Antibody variants against a KTSC domain-containing protein

The site on this KTSC domain-containing protein from Sphingomonadales posed a problem of mixed chemistry. Leucine, proline and aromatic side chains lay among aspartates, arginines and exposed backbone, so an antibody had to cover nonpolar surface while supplying partners for the polar groups it buried. All structures and effects on binding described here were computed, and none was checked by experiment.

Target sequence: MPSSVIHSYAYDRASAALEVTFFSGRRYRYFLVPPYVADGLDQAFSMGRYFNERIRDRFPFEELETAAEAAISASAAISPGRGSQRRP

Starting antibody Fv: VH: QVQLVQSGAEVKKPGASVKVSCKGSGYTFTRYNMHWVRQAPGQRLEWIGEIAPKYGQAYYNQKFKGRVTLTVDISASTAYMELSSLRSEDTAVYYCARFLYGVGDEPRFDVWGQGTLVTVSS VL: DVVMTQSPLSLPVTPGEPASISCRSSQSLQSSGGINYLNWYLQKPGQSPQLLIYGASNRASGVPDRFSGSGSGTDFTLKISRVEAEDVGVYYCMQMMMRPLTFGQGTKVEIK

Computed backbone of the complex, before any changes:
Amino acid sequence: MPSSVIHSYAYDRASAALEVTFFSGRRYRYFLVPPYVADGLDQAFSMGRYFNERIRDRFPFEELETAAEAAISASAAISPGRGSQRRP
Amino acid sequence: QVQLVQSGAEVKKPGASVKVSCKGSGYTFTRYNMHWVRQAPGQRLEWIGEIAPKYGQAYYNQKFKGRVTLTVDISASTAYMELSSLRSEDTAVYYCARFLYGVGDEPRFDVWGQGTLVTVSS
Amino acid sequence: DVVMTQSPLSLPVTPGEPASISCRSSQSLQSSGGINYLNWYLQKPGQSPQLLIYGASNRASGVPDRFSGSGSGTDFTLKISRVEAEDVGVYYCMQMMMRPLTFGQGTKVEIK
Repeated sequence: MPSSVIHSYAYDRASAALEVTFFSGRRYRYFLVPPYVADGLDQAFSMGRYFNERIRDRFPFEELETAAEAAISASAAISPGRGSQRRP
Repeated sequence: QVQLVQSGAEVKKPGASVKVSCKGSGYTFTRYNMHWVRQAPGQRLEWIGEIAPKYGQAYYNQKFKGRVTLTVDISASTAYMELSSLRSEDTAVYYCARFLYGVGDEPRFDVWGQGTLVTVSS
Repeated sequence: DVVMTQSPLSLPVTPGEPASISCRSSQSLQSSGGINYLNWYLQKPGQSPQLLIYGASNRASGVPDRFSGSGSGTDFTLKISRVEAEDVGVYYCMQMMMRPLTFGQGTKVEIK
């Protein structure tokens, strides 16, 4: 199964930030994504192919905690765990 | 009501650095990206780069890579552009501009600072 | 880099007459969704630039309806149906599609 199958995404137009959630549950925020690139994702025949060609390895990013990871971190006595910087 | 107010004119020698400030008011500073543009005397406008105050991430025109740094101070609602290793050709008016991109709208610079003249002379 | 080319570079006009400014880009500024990432700015003497037109044809708030923008892809036009004295200054087209963002050379509009 493709490791980059996209479940959902959200583009914050004001900050030019793109959040991507994969079916694996992993989540990423891509910074300073140009508006036309985000528009292309909306129009893409295949979101996964478009992501791999136009977004992957093109913009700075951070990995976000999943909802499950956030719930675990919130219950801990210590600060939330560090996210890993892995490419999707 | 939305305003961008920049720091005053600067005179610098070649090899020095300059840091121009741009204070935003009348809006939520972290919700909008800031761009920097310059204009040398009699020349076209030239894009320097952009910064997202919400995340502190910046992107630079490759022409200036290594010499320009964009930063923000969120608590002061102020963006900064620092240009180092100044040359005479860096003499220009430097502008900050607010990036506006709403739902259903096309992107644009809706508000500009008043400009800051930086003069580089020996 | 996307090269933006304006024509003419100097445009002396008689008040009350129309004016037309051409802008061409070296690459298409039209997205697959049909959006044209082309803006027009006016820089009046001694002032910072101000937005006139965005998305090739949308007037910014407060811009009089004598200003209109048209075109798509690589060819764009700004028209002033009846030039007034307050319209003098330098007009710039700007593409906001690809980095670095780039401007035209400017068209200086002045009254004869």

Residues were numbered sequentially along each chain. Each variant was made from, and compared with, the best design so far, called the baseline.

The first mutation, Y to P at heavy-chain position 101, gave a much poorer predicted binder. This CDR-H3 tyrosine had rested against target Y11, R13 and P35, and the variant could not be placed reliably on the target. Proline removed the aromatic ring and restricted the backbone, either of which could have mattered.

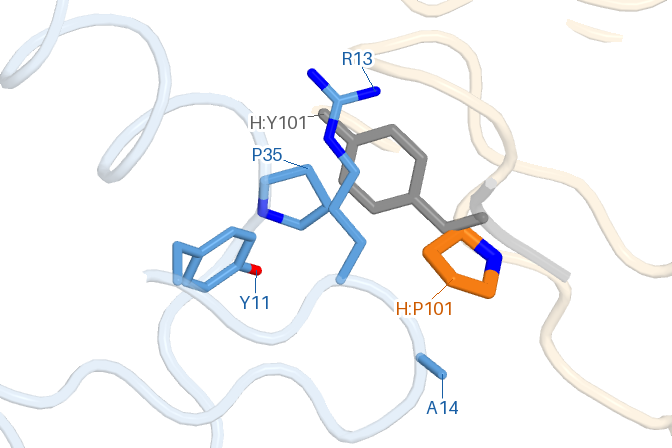
Heavy-chain Y to P at position 101, overlaid on the baseline pose, with the old side chain gray, the new one orange and target Y11, R13, A14 and P35 blue. In every panel, a dashed line is a polar contact in that particular model; only those that persist from model to model count as bonds in the text.

With S to T at light-chain position 31, the antibody was a far poorer predicted binder. The CDR-L1 serine had hydrogen-bonded to target D39, and no dependable complex emerged with threonine. The hydroxyl remained, so the added methyl group may have crowded or misdirected it.

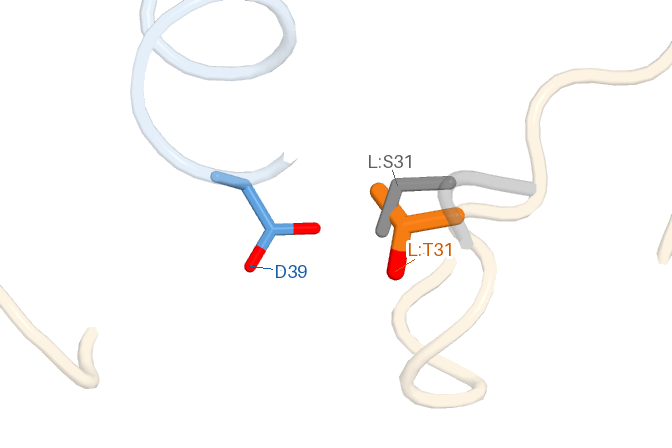
Light-chain S to T at position 31, overlaid on the baseline pose beside target D39.

Changing Y to F at heavy-chain position 59 also produced a much poorer predicted binder. This CDR-H2 tyrosine had only grazed target L32, which did not explain why losing its hydroxyl left the binding geometry uncertain.

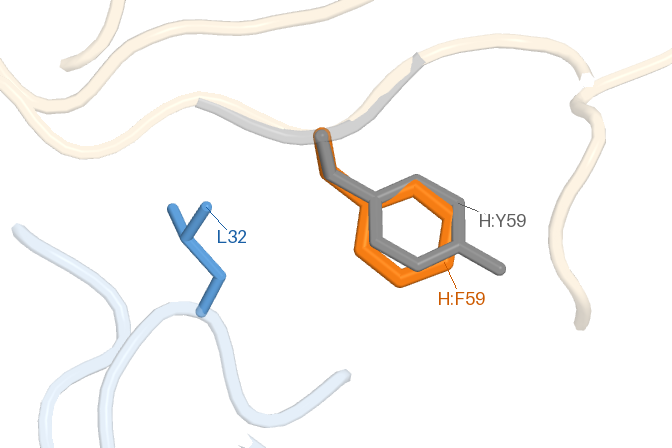
Heavy-chain Y to F at position 59, overlaid on the baseline pose beside target L32.

The variant carrying Y to L at light-chain position 37 was a far poorer predicted binder. The CDR-L1 ring had lain against target P35 and Y36, and leucine yielded no convincing placement. A flat aromatic face probably suited those two rings better than a shorter, branched side chain did.

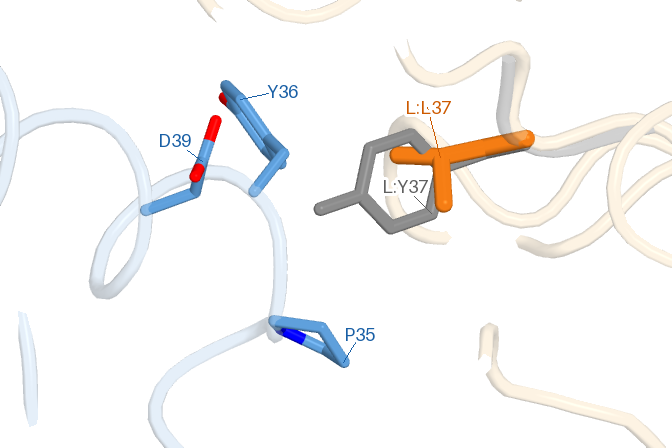
Light-chain Y to L at position 37, overlaid on the baseline pose near target P35, Y36 and D39.

Two heavy-chain mutations, R to K at position 31 and Y to R at position 55, together made a much poorer predicted binder. Heavy-chain R31 had brushed target A14 and S15, while heavy-chain Y55 in CDR-H2 had covered target A17, R29 and F31 and hydrogen-bonded to that arginine. The new complex was uncertain. Bringing positive charge near target R29 was a plausible cause, but the mutations were not separated.

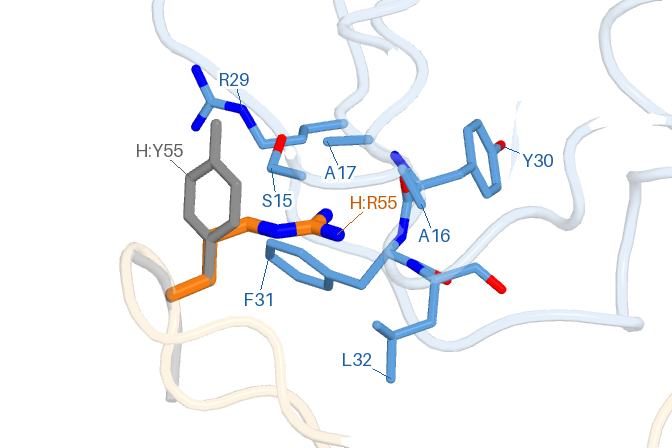
Heavy-chain Y to R at position 55, overlaid on the baseline pose near target A17, R29, F31 and their neighbors.

Combining Q to V at heavy-chain position 57 with F to Y at heavy-chain position 99 gave a better predicted binder, which became the baseline. In CDR-H2, valine kept glutamine's contacts with target F31 and L32 and also reached P60, plausibly a better match for this nonpolar patch. In CDR-H3, either ring merely skimmed target R13, A14 and P35. Neither mutation could be credited alone.

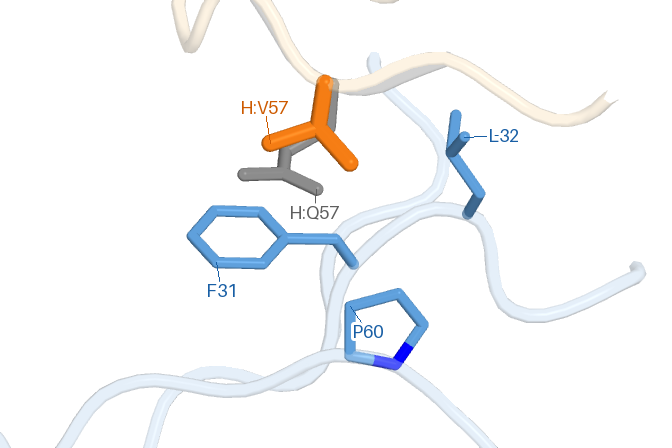
Heavy-chain Q to V at position 57, with target F31, L32 and P60.

A far poorer predicted binder resulted from Y to D at heavy-chain position 55. Aspartate could in principle have paired with target R29, but it lacked the ring that had also covered target A17 and F31, and no reliable complex formed in the model. Complementary charge apparently could not replace that packing.

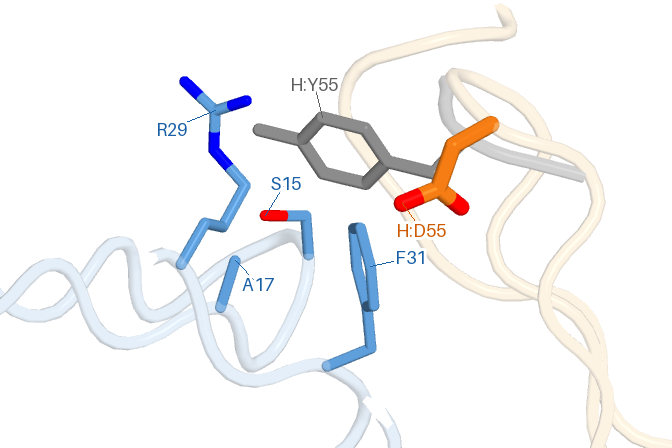
Heavy-chain Y to D at position 55, overlaid on the baseline pose near target S15, A17, R29 and F31.

Mutating R to S at light-chain position 99 left a much poorer predicted binder. The CDR-L3 arginine had hydrogen-bonded to the backbone of target L32 and lain along L32 and P34. Serine was probably too short for either role, and the variant's placement was doubtful.

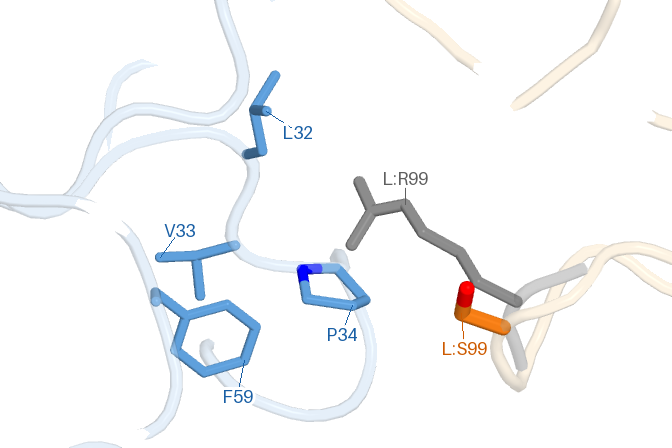
Light-chain R to S at position 99, with target L32, V33, P34 and F59.

The pairing of A to F at heavy-chain position 58 with M to L at light-chain position 97 yielded a far poorer predicted binder. The alanine had scarcely met target L32, whereas the methionine had pressed against target Y36. No trustworthy arrangement emerged, perhaps because of added bulk in CDR-H2, the loss of methionine's flexible fit in CDR-L3, or both.

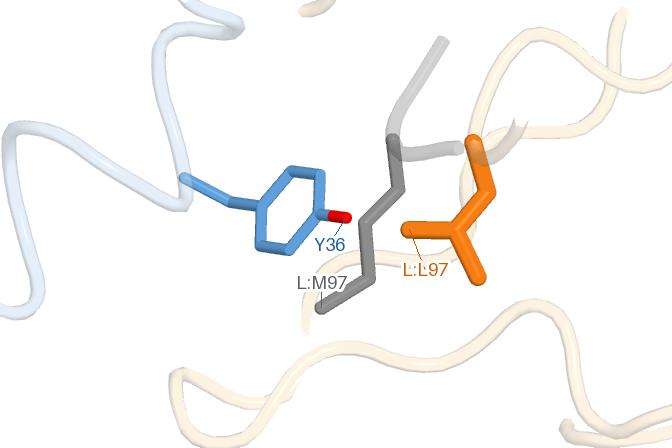
Light-chain M to L at position 97, with target Y36.

With A to S at heavy-chain position 58, the antibody was a better predicted binder, and serine joined the baseline. Both residues made only marginal contact with target L32. The side chain stayed small and gained a hydroxyl, but the contacts did not account for the improvement.

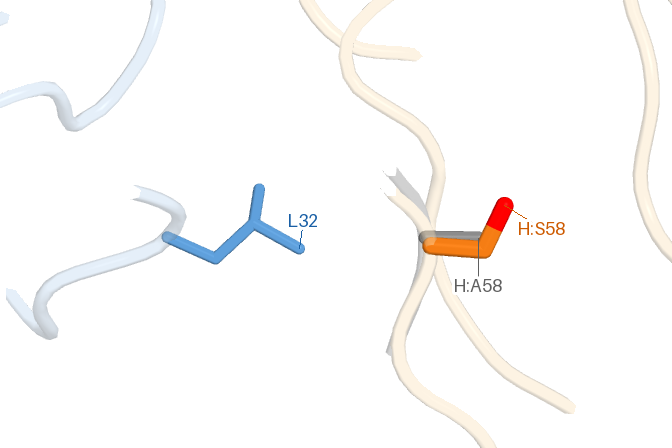
Heavy-chain A to S at position 58, with target L32.

The mutation G to W at heavy-chain position 104 produced a poorer predicted binder. Glycine had made no consistent target contact, and tryptophan only brushed target R13. The large ring thus gained little, and may have cost CDR-H3 some useful backbone freedom.

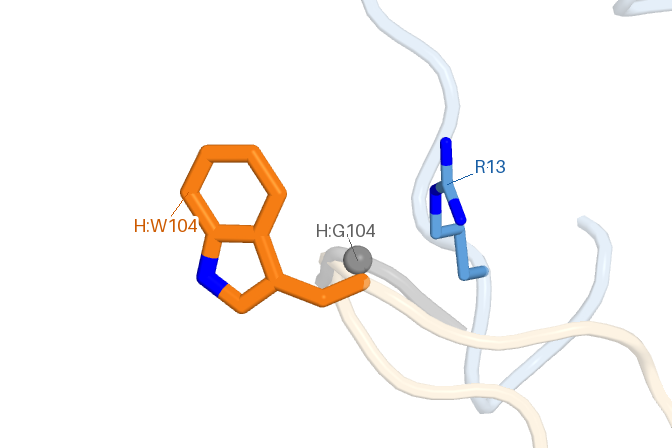
Heavy-chain G to W at position 104, with target R13.

A variant with V to Q at heavy-chain position 57 and R to S at light-chain position 99 was a much poorer predicted binder. Glutamine still met target F31 but no longer packed against L32 or P60, and serine retained none of arginine's hold on target L32 and P34. Both chains therefore lost contact with target L32, although the light-chain mutation had already been very costly by itself.

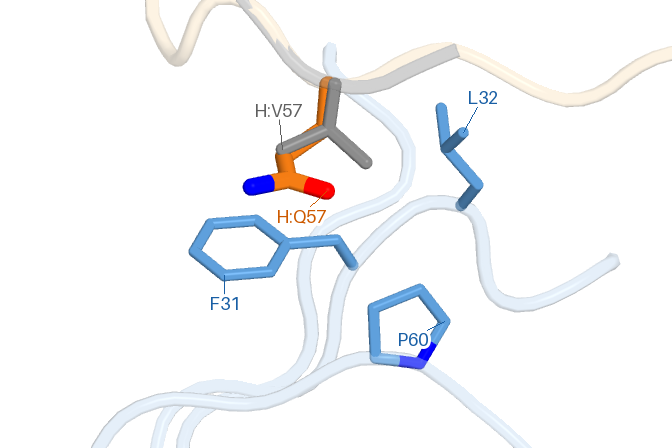
Heavy-chain V to Q at position 57, with target F31, L32 and P60.

Changing Y to R at heavy-chain position 32 made a better predicted binder and set a new baseline. This CDR-H1 position lay in glancing contact with target A14 both before and after. The added charge might have acted at longer range, but no direct contact explained the gain.

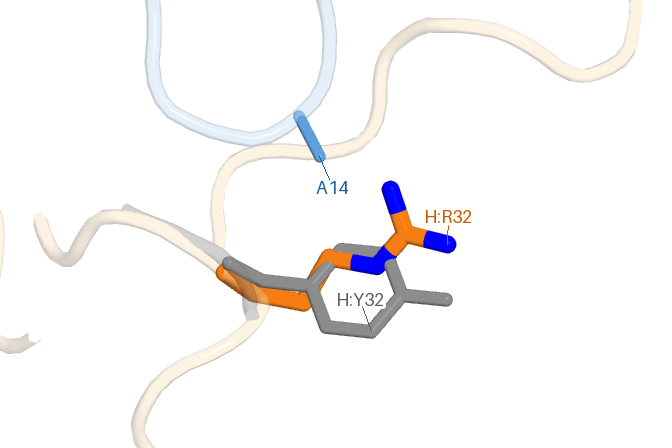
Heavy-chain Y to R at position 32, with target A14.

Together, A to N at heavy-chain position 52 and D to Q at heavy-chain position 105 gave a far poorer predicted binder. In the baseline, the alanine had lightly touched target S15 and L32, and the aspartate had just reached target R13. The variant could not be positioned with confidence. Crowding in CDR-H2 and lost negative charge in CDR-H3 were both possible causes.

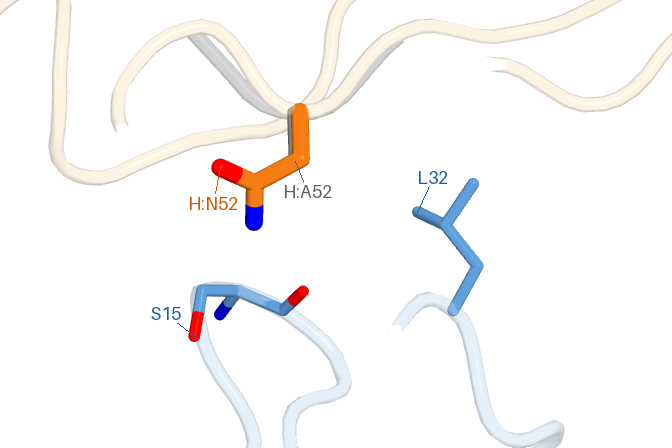
Heavy-chain A to N at position 52, overlaid on the baseline pose near target S15 and L32.

A much poorer predicted binder followed from V to L at heavy-chain position 57. Valine had nestled against target F31, L32 and P60, whereas leucine gave no dependable complex. Since both were nonpolar, the patch seemed to select for length and branching as well.

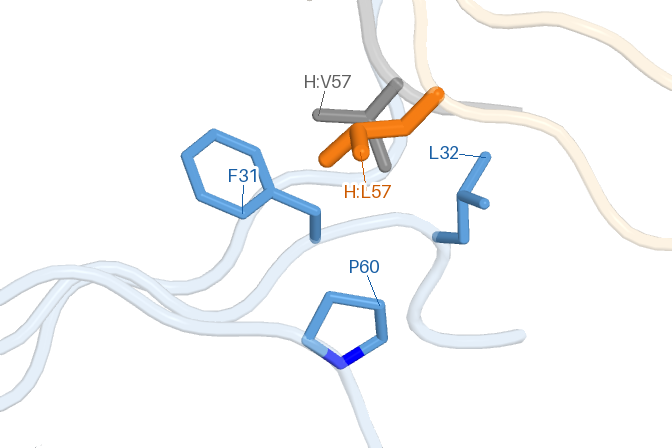
Heavy-chain V to L at position 57, with target F31, L32 and P60.

The variant with S to I at heavy-chain position 58 was a far poorer predicted binder. Isoleucine grazed target L32 as serine had, but light-chain R99 lost its packing against target P34. The larger side chain may have disturbed the interface indirectly.

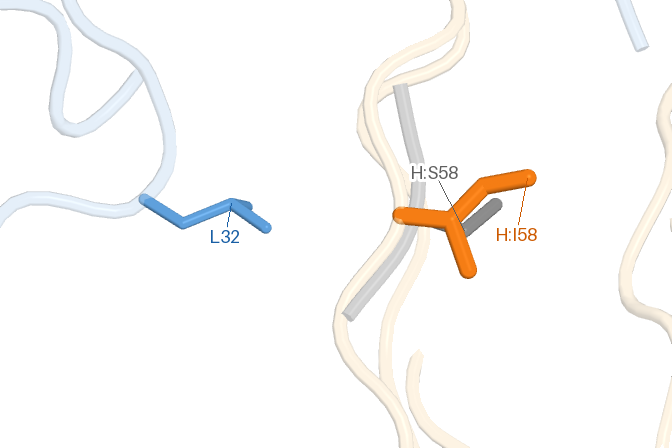
Heavy-chain S to I at position 58 beside target L32, with the baseline antibody overlaid on the variant's pose.

The best design overall carried four heavy-chain mutations: Y to R at position 32, Q to V at position 57, A to S at position 58 and F to Y at position 99. It was a far better predicted binder than the starting antibody, and its interface was modeled with confidence.

Final antibody Fv: VH: QVQLVQSGAEVKKPGASVKVSCKGSGYTFTRRNMHWVRQAPGQRLEWIGEIAPKYGVSYYNQKFKGRVTLTVDISASTAYMELSSLRSEDTAVYYCARYLYGVGDEPRFDVWGQGTLVTVSS VL: DVVMTQSPLSLPVTPGEPASISCRSSQSLQSSGGINYLNWYLQKPGQSPQLLIYGASNRASGVPDRFSGSGSGTDFTLKISRVEAEDVGVYYCMQMMMRPLTFGQGTKVEIK

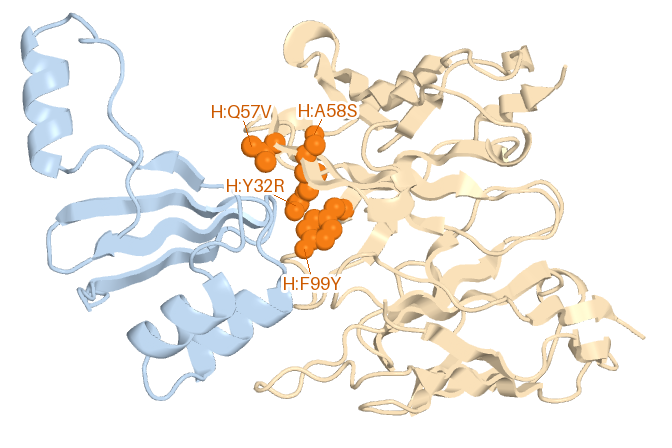
The whole final complex, with the target pale blue, the antibody pale orange and the side chains that differed from the start as orange spheres.

The predictions favored tyrosines at heavy-chain position 55, against target A17, R29 and F31, at heavy-chain position 101, against target R13 and P35, and at light-chain position 37, against target P35 and Y36. They also favored a compact, nonpolar valine at heavy-chain position 57 for target F31, L32 and P60, a long arginine at light-chain position 99 to reach the backbone of target L32, and a small serine at light-chain position 31 to bond with target D39. In the final model, heavy-chain R31 formed a salt bridge with target D12, heavy-chain N33 bonded to the backbone of target S15, and light-chain M97 and M98 covered target Y36, although none of these was varied alone.

At the margins, the preferred heavy-chain residues were serine at position 58, arginine at position 32, tyrosine at position 59 and glycine at position 104. The predictions argued against replacing the contacting tyrosines with nonaromatic residues, shortening light-chain R99 or placing bulk at heavy-chain position 58. Even conservative mutations called for caution, since one extra carbon at light-chain position 31 or on heavy-chain V57, or a missing hydroxyl at heavy-chain position 59, sharply reduced predicted binding.